# Mutating an antibody Fv against ribosomal protein bS16

The target is small ribosomal subunit protein bS16 from Termititenax.

Target sequence: MRYFVEVKFVSVKIKLKRTGKKHQPYYRVIAIDSRKALSSGEYLDNLGFYNPAVKPAAFQVDVEKLQKWQKNGALPSERVAKLLKKAGI

Starting Fv, with its heavy (H:) and light (L:) chains each numbered sequentially: VH: QVQLVQSGGEVKKPGASVKVSCKASGYPAIISSASWVRQAPGQGLEWMGWILNDDGETKYAQKVQGRVSMTIDTHTSTANMELRSLRSDDTAVYYCAKELIIISSDGEPSMKRVWGQGTTVTVSS VL: DVVMTQSPLSLPVTLGQPASISCRSSQSLVDSNGNNQLSWFQQRPGQSPRRLIYKASYRVSGVPDRFSGSGSGTDFTLKISRVEAEDVGVYYCMQTLQKPRTFGGGTKVEIK

A model of the two together, with the target as the first chain:
């Protein structure tokens, strides 16, 4: 018998989704099913934000949400992974 | 950056309930999880519990299990903790906290625990 | 629940001298990724606690480099290489491996 916990979110990525205007970058940190078309705008969860347009840059990610998704198999994008590794995550 | 601002102190009688609120402020003011820690006078820190707003998942310390409820209102960016059937040994400063990965003033990402200022709850007969 | 034991309970130190605080857990704090899930907090008199160290040895940005954490498994140490007057307060370890989270009993650092 297979447990439901063996169903993993193997296609889920943790990414920066740009939501700012041209020349005013602002990003949401999201969990998204990578198999869905990016043009759909769908994502599964919002974990925080990154605003490089202010000084100092504003960046915030909820660790409990991040750990929930990572426990379920979500992998960070290269950009997110670099930020997390620098923070010791 | 983000700050957690808690409701004011309260004096309660044994058997009453108390609700402590914890509002996220700063840019942007978002609260998606919170933990609660208390400290009785002259004593150490005691973890009370935790909530993740996504599905309302909670975990409470055994000592308060059955008497505590934690919620998050995402519309008002407020975490709430209610402790019922108060006893004199519930007298403490109550803190809310959350774990964040942030960029500090030196531009480096870091894991930080943000604490509220504390709320004194006094239970006396 | 994971029991966290700190020693000493009280640590009088001379300004400019090193200080060392021990924390022992009732079970290993190593997670599935090999990380030691142990944090150190400082609480100055009359203030909210603040985190100094996470994952046993990672310093929170803005925390002075005189603070360092070490250890693995069940035995952990917080060191202050040269104690300053502003370091007076109570220091707590906390395991972050599992919920419920649990704190050590605290170590009061004071200037003698």
């Amino acid at each position: 018998m297979r447990y439901f916990v063996e169903v993993k979110f193997v296609s889920v990525k943790i990414k920066l989704k740009r939501t700012g205007k041209k020349h005013q970058p602002y990003y949401r940190v999201i969990a998204i099913d990578s198999r869905k078309a990016l043009s759909s705008g769908e994502y599964l969860d919002n974990l925080g934000f990154y605003n490089p347009a202010v000084k100092p840059a504003a960046f915030q990610v909820d660790v409990e949400k991040l750990q929930k998704w990572q426990k379920n198999g979500a992998l960070p994008s290269e950009r997110v992974a670099k930020l997390l590794k620098k923070a010791g995550i | 950056q983000v700050q957690l601002v808690q409701s004011g102190g309260e004096v309660k009688k044994p058997g009453a309930s108390v609700k402590v609120s914890c509002k996220a402020s700063g840019y942007p003011a978002i609260i998606s999880s919170a933990s609660w820690v208390r400290q009785a006078p002259g004593q150490g820190l005691e973890w009370m519990g935790w909530i993740l707003n996504d599905d309302g998942e909670t975990k409470y310390a055994q000592k308060v299990q059955g008497r505590v409820s934690m919620t998050i209102d995402t519309h008002t960016s407020t975490a709430n903790m209610e402790l019922r059937s108060l006893r004199s040994d519930d007298t403490a400063v109550y803190y809310c906290a959350k774990e964040l990965i942030i960029i500090s003033s030196d531009g480096e990402p870091s894991m930080k625990r943000v604490w509220g200022q504390g709320t004194t709850v006094t239970v006396s007969s | 629940d994971v029991v966290m034991t700190q020693s000493p309970l009280s640590l009088p130190v001379t300004l400019g001298q090193p200080a060392s605080i021990s924390c022992r857990s009732s079970q290993s704090l190593v997670d599935s990724n090999g990380n030691n899930q142990l944090s150190w907090f400082q609480q100055r008199p009359g203030q909210s606690p603040r985190r100094l160290i996470y994952k046993a040895s990672y310093r929170v940005s803005g925390v002075p480099d005189r603070f360092s954490g070490s250890g693995s498994g069940t035995d952990f140490t917080l060191k202050i290489s040269r104690v300053e007057a502003e370091d007076v307060g109570v220091y707590y370890c906390m395991q972050t491996l599992q919920k419920p989270r649990t704190f050590g009993g605290g170590t009061k650092v004071e200037i003698k």

All structures and mutation effects described here come from computation, and none has been measured.

## H:Glu99Val

H:Glu99Val, in CDR-H3, is predicted to weaken binding relative to the starting design, our initial reference. The glutamate rests against target Val63, and their backbones share a hydrogen bond. Valine could in principle make the same bond, yet the mutant cannot be placed reliably on the target. Its branched side chain may disturb the loop, but there are no dependable contacts to check this against.

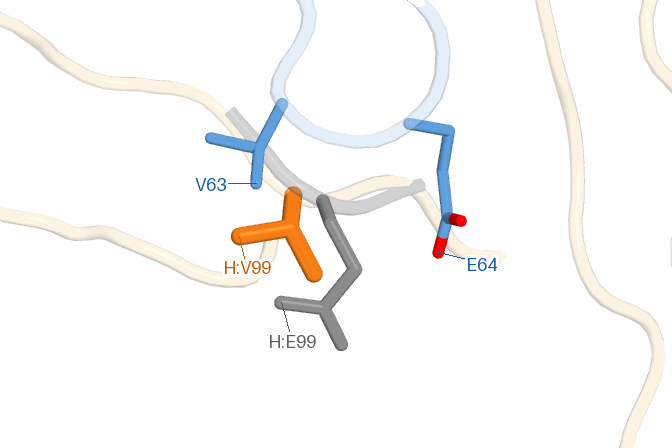
H:Glu99Val near target Val63 and Glu64, with the old side chain in gray, the new one in orange and target residues in blue. Dashes in these pictures mark polar contacts in a single prediction; the discussion ignores those that don't recur across predictions.

## H:Met111Leu/H:Arg113Met

The calculation disfavors the CDR-H3 pair H:Met111Leu/H:Arg113Met. Leucine meets target Val63 and Ile89 as methionine does, and neither residue at H:113 has a lasting target contact. However, H:Glu99 now lies close to target Glu64, another negative charge. Removing the arginine may leave that repulsion less well balanced, although the two mutations cannot be judged separately.

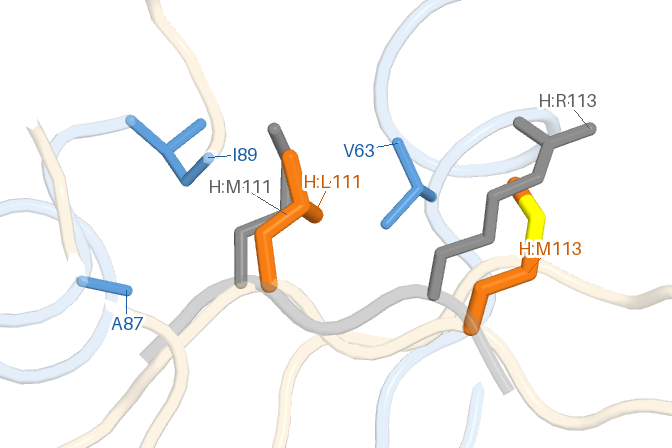
H:Met111Leu/H:Arg113Met with target Val63, Ala87 and Ile89.

## H:Ile102Asn/H:Ser110Asn

Predicted binding is reduced with H:Ile102Asn/H:Ser110Asn, also in CDR-H3. H:Asn102 still contacts target Gln60, and H:Asn110 turns a faint contact with target Ala87 into a hydrogen bond between backbones.

The rest of the loop trades partners. H:Ile103 gains target Lys86 and H:Ser105 gains Pro56, while H:Ile101 loses target Phe59, H:Pro109 loses Lys86 and H:Met111 loses Ile89. The lost hydrophobic packing plausibly outweighs the gains.

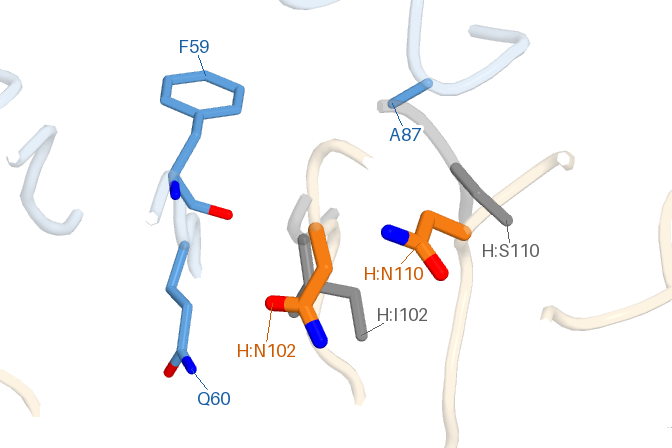
H:Ile102Asn/H:Ser110Asn with target Phe59, Gln60 and Ala87.

## H:Ile101Tyr

H:Ile101Tyr is expected to reduce affinity sharply. This CDR-H3 isoleucine nestles among target Phe59, Val61, Val63 and Ile89 while its backbone hydrogen-bonds to that of Val61. With tyrosine, no trustworthy binding arrangement emerges. A long aromatic ring with a polar tip probably fits poorly in a hydrophobic site that suits a compact side chain.

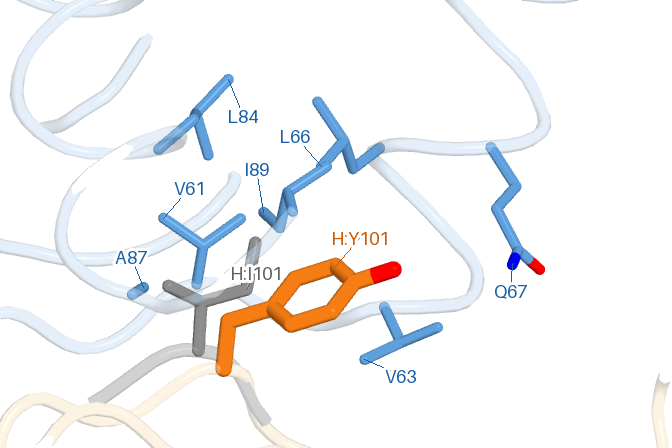
H:Ile101Tyr among target residues including Val61, Val63, Leu66, Leu84 and Ile89.

## H:Ser104Gly

H:Ser104Gly is predicted to strengthen binding, and this mutant becomes the reference. The CDR-H3 serine has no persistent partner on the target, and glycine only grazes target Pro56, so contacts do not explain the gain. Glycine allows backbone angles that other residues avoid, which may help the loop settle against the target.

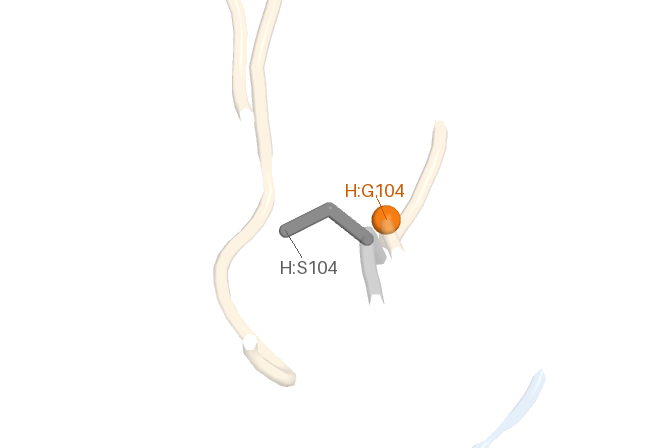
H:Ser104Gly, with no target residue near enough to be drawn.

## H:Glu99Arg

The predicted effect of H:Glu99Arg is negative. Arginine keeps the packing and backbone bond with target Val63, lies against Glu64 in a new salt bridge, and hydrogen-bonds to Gln67. Meanwhile, H:Trp50 loses its hydrogen bond and packing with target Glu64, and H:Leu52 loses target Lys65. The new charge pair seems to come at the expense of existing CDR-H2 contacts, so the glutamate stays.

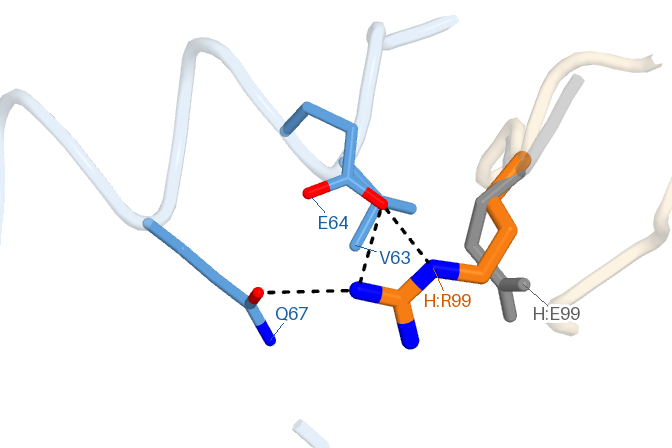
H:Glu99Arg with target Val63, Glu64 and Gln67.

## H:Tyr27Gln/L:Tyr58Ile

H:Tyr27Gln/L:Tyr58Ile is favored by the calculation, and both mutations enter the reference. In CDR-H1, H:Tyr27 leans on target Tyr26, whereas glutamine only brushes Phe49. In CDR-L2, L:Tyr58 covers target Gly88, which isoleucine scarcely reaches. Both positions thus lose direct contact, which leaves the improvement unexplained, and neither mutation can be credited alone.

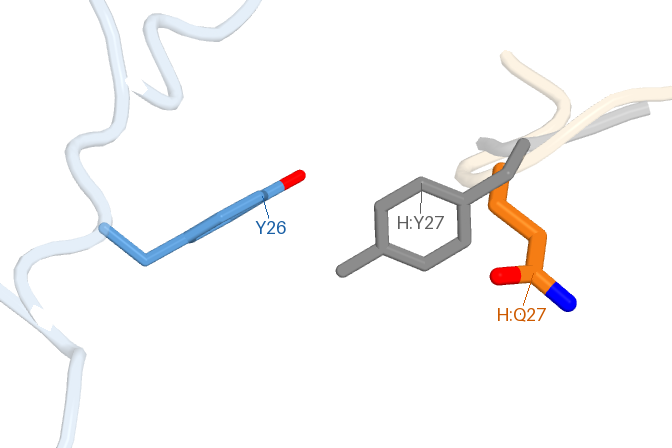
H:Tyr27Gln beside target Tyr26.

## H:Ile101Asn/L:Lys55Gln

Predicted binding falls steeply with H:Ile101Asn/L:Lys55Gln. In the reference, H:Ile101 occupies its hydrophobic site, and L:Lys55 in CDR-L2 hydrogen-bonds to the backbone of target Gly88. The mutant has no well-defined position on the target. Burying a polar amide among hydrophobic residues is a likely cost, consistent with the poor result for tyrosine at H:101, but the light-chain mutation may contribute too.

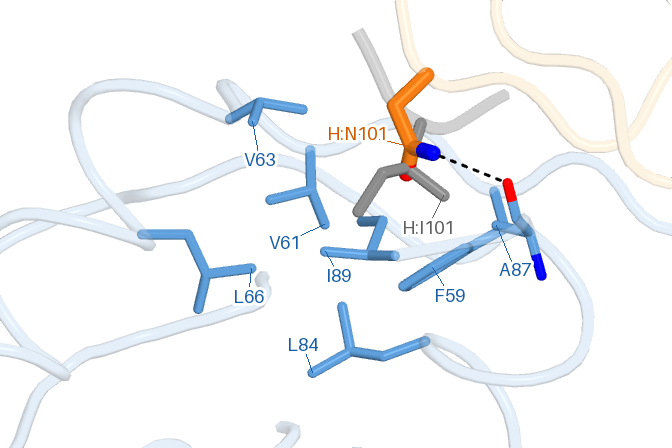
H:Ile101Asn among target residues including Phe59, Val61, Val63 and Ile89.

## H:Gln27Tyr/H:Asp55Glu

With H:Gln27Tyr/H:Asp55Glu, predicted binding is essentially unchanged, and the reference is kept. The restored tyrosine again meets target Tyr26. In CDR-H2, H:Asp55 forms a salt bridge with target Lys68, but the longer glutamate finds no regular partner, and neighboring H:Asp54 loses its bridge to target Lys65. The two mutations may offset each other, or each may matter little.

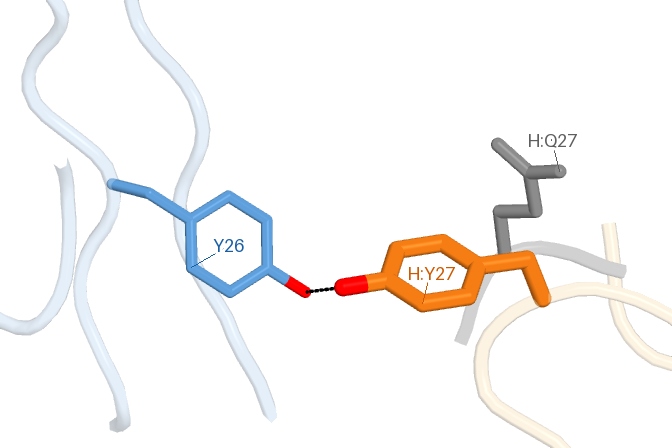
H:Gln27Tyr beside target Tyr26.

## H:Leu52Gly/H:Ile103Leu

H:Leu52Gly/H:Ile103Leu is expected to reduce affinity. H:Leu52 in CDR-H2 lies across target Glu64, Lys65 and Lys68, whose side chains offer nonpolar stems beneath their charged tips. Glycine gives up that packing, and the salt bridge from H:Asp54 to target Lys65 also disappears.

In CDR-H3, H:Leu103 keeps the contacts with target Ala57 and Phe59, including the backbone bond, and adds Ala58, while H:Met111 picks up target Ile89. The losses point toward the glycine, though it is not tested alone.

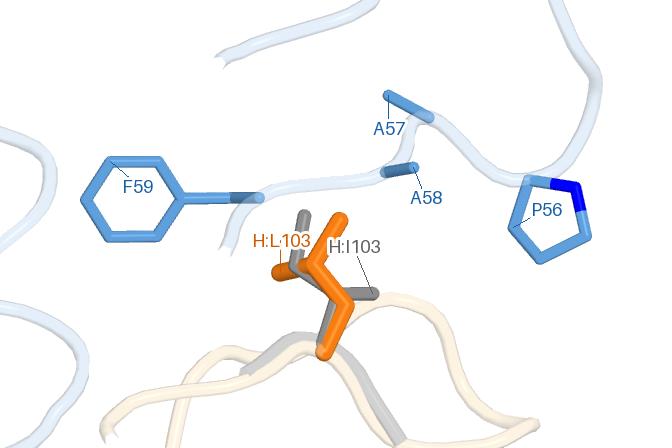
H:Ile103Leu with target Pro56, Ala57, Ala58 and Phe59.

## H:Pro109Phe

H:Pro109Phe is expected to enhance affinity and is carried into the reference. Proline at this CDR-H3 position contacts only target Lys86. Phenylalanine reaches from Phe59 on a target strand to Leu83, Lys86 and Ala87 on a helix. Covering this largely nonpolar patch with a broad ring probably accounts for the gain, even though framework residue H:Val2 loses touch with target Gln60.

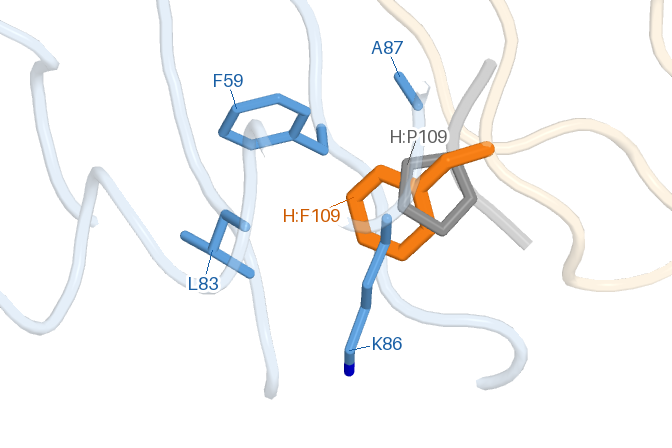
H:Pro109Phe with target Phe59, Leu83, Lys86 and Ala87.

## H:Lys98Arg/H:Ser110Asn

For H:Lys98Arg/H:Ser110Asn, both in CDR-H3, the predicted effect is negative. Arginine preserves the lysine's salt bridge to target Asp62, and asparagine, like serine, only skims target Ala87. These contacts offer no explanation. H:Ser110Asn also appears in an earlier disfavored mutant, but it has a companion mutation each time, so its own effect is unresolved.

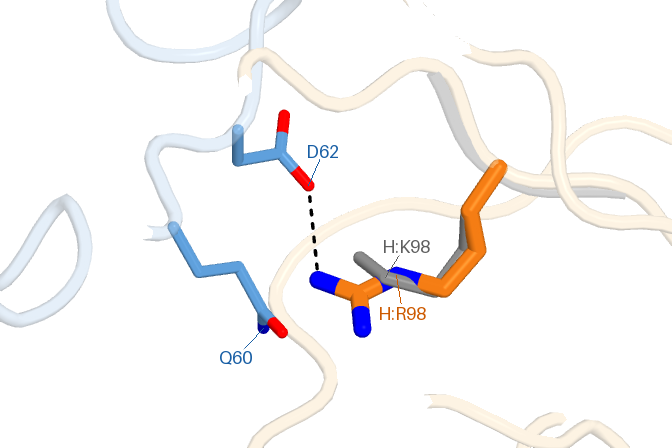
H:Lys98Arg with target Gln60 and Asp62.

## H:Pro28Gly/H:Lys98Tyr

The calculation strongly disfavors H:Pro28Gly/H:Lys98Tyr. In the reference, H:Pro28 of CDR-H1 sits against target Phe49 and H:Lys98 pairs with target Asp62. The mutant complex is too uncertain for its contacts to be read. Glycine removes a rigid packing surface and tyrosine removes a positive charge, and this mutant alone cannot show which matters more.

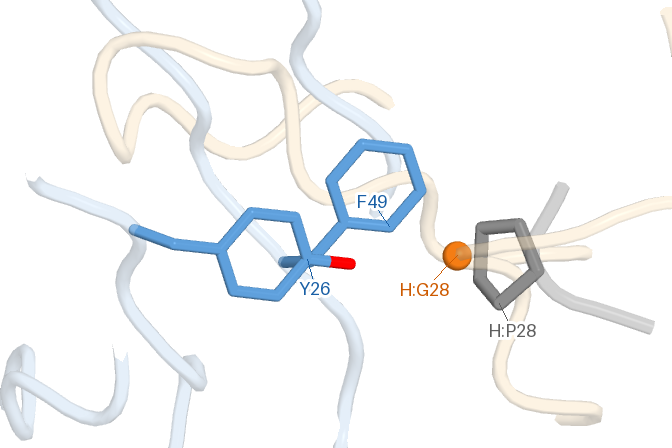
H:Pro28Gly overlaid on the reference pose, with target Tyr26 and Phe49.

## H:Lys98Tyr/H:Glu99Gly

H:Lys98Tyr/H:Glu99Gly is predicted to weaken binding greatly. These CDR-H3 neighbors normally hold adjacent target residues, Asp62 through a salt bridge and Val63 through packing and a backbone bond. Once both are replaced, the Fv has no dependable placement. Glycine might loosen the base of the loop, but the tyrosine shared with the previous mutant is also a suspect.

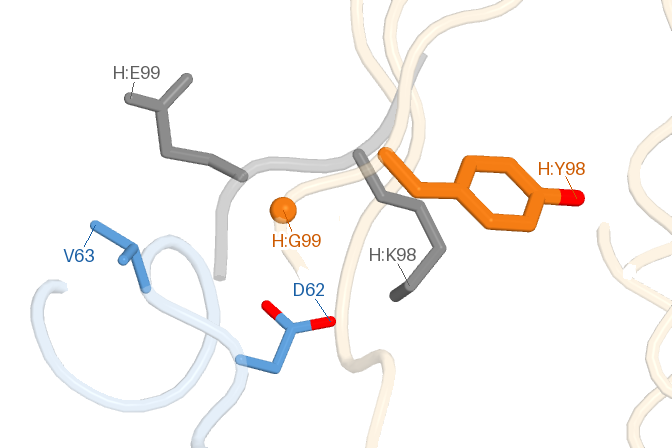
H:Lys98Tyr/H:Glu99Gly overlaid on the reference pose, with target Asp62 and Val63.

## H:Lys98Tyr

On its own, H:Lys98Tyr has a large negative predicted effect. Tyrosine cannot form the salt bridge to target Asp62, and again the binding arrangement is unresolved. Lost charge, added bulk or both may be responsible. This mutation is enough to account for the two preceding results, which therefore say little about glycine at H:28 or H:99.

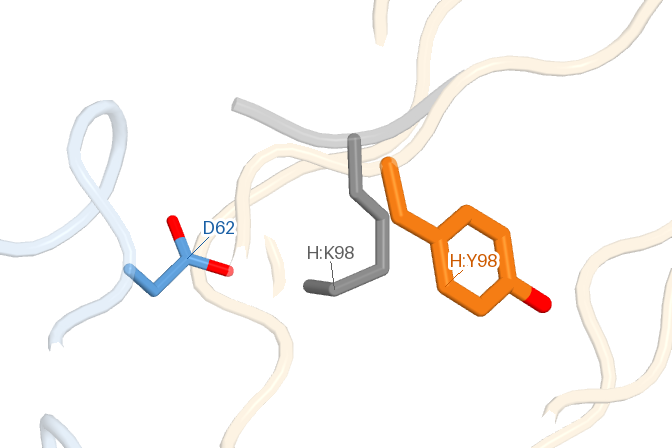
H:Lys98Tyr overlaid on the reference pose, with target Asp62.

## H:Phe109Ser

H:Phe109Ser reduces predicted binding. Serine stays against target Ala87 and hydrogen-bonds to its backbone, but no longer reaches Phe59, Leu83 or Lys86. Nearby, H:Ile101 loses its packing with target Val61. Both serine and proline fare worse than phenylalanine, suggesting that nonpolar coverage is worth more here than an added hydrogen bond.

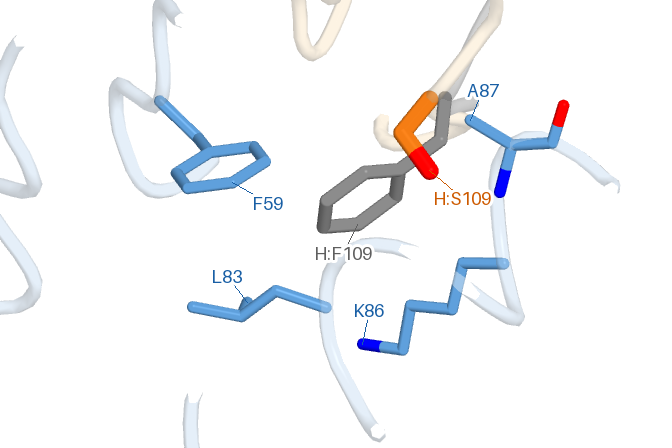
H:Phe109Ser with target Phe59, Leu83, Lys86 and Ala87.

## L:Tyr54Asp

A large drop in affinity is expected from L:Tyr54Asp. This framework tyrosine hydrogen-bonds to the backbone of target Ala87, while aspartate makes no sustained target contact. New contacts from H:Ile103 to target Pro56 and Ala58 do not compensate. Aspartate is probably too short, and in its charged form cannot donate a hydrogen bond. The tyrosine ring may also support nearby loops.

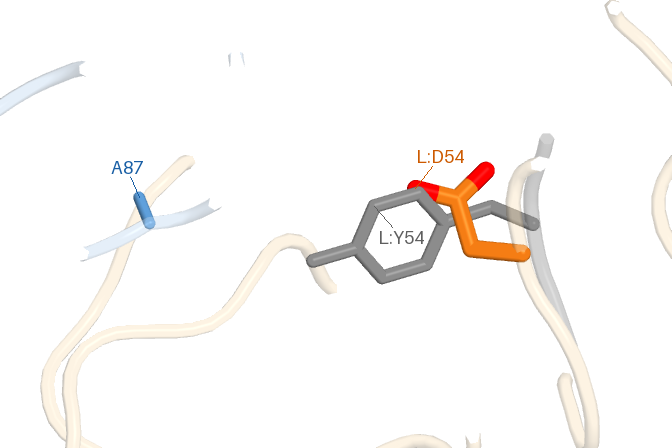
L:Tyr54Asp beside target Ala87.

## The final design: H:Tyr27Gln/H:Ser104Gly/H:Pro109Phe/L:Tyr58Ile

The best design is the reference established by H:Pro109Phe, which also carries H:Ser104Gly and H:Tyr27Gln/L:Tyr58Ile. Its predicted binding is greatly improved over the start, and its interface is modelled with confidence.

Final sequence: VH: QVQLVQSGGEVKKPGASVKVSCKASGQPAIISSASWVRQAPGQGLEWMGWILNDDGETKYAQKVQGRVSMTIDTHTSTANMELRSLRSDDTAVYYCAKELIIIGSDGEFSMKRVWGQGTTVTVSS VL: DVVMTQSPLSLPVTLGQPASISCRSSQSLVDSNGNNQLSWFQQRPGQSPRRLIYKASIRVSGVPDRFSGSGSGTDFTLKISRVEAEDVGVYYCMQTLQKPRTFGGGTKVEIK

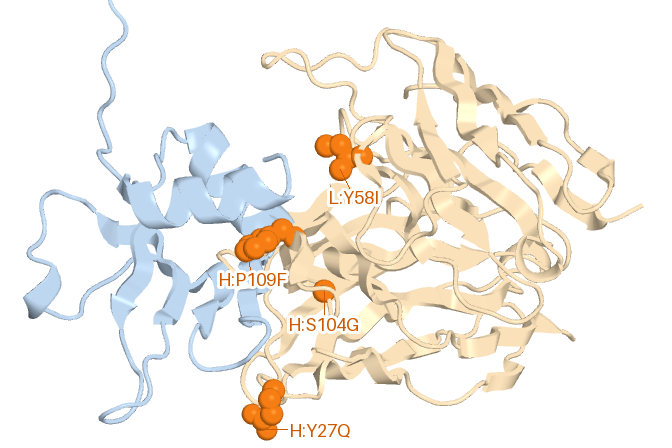
The final complex, with the target in pale blue, the Fv in pale orange and side chains that differ from the start as orange spheres.

## What bS16 wants from a binder

The predictions favor a CDR-H3 whose backbone, at H:99, H:101 and H:103, hydrogen-bonds along target Val63, Val61 and Phe59. Its hydrophobic side chains should match their sites in size: compact isoleucine at H:101, and broad phenylalanine at H:109 to span target Phe59 and the helix around Leu83.

Around this core, the favored design meets target Asp62 with lysine at H:98 and the backbone of target Ala87 with tyrosine at L:54. It also retains H:Leu52 across the charged helix, H:Asp54 opposite target Lys65 and Lys68, and L:Lys99 and L:Arg101 opposite target Glu64, although none of these is tested alone. Glycine at H:104 and the pair H:Gln27/L:Ile58 are favored despite making little contact.

The calculations argue most strongly against tyrosine at H:98 or H:101, aspartate at L:54 and, less certainly, asparagine at H:101. They also prefer glutamate to valine or arginine at H:99, and they disfavor mutants that gain a salt bridge or hydrogen bond while giving up established packing.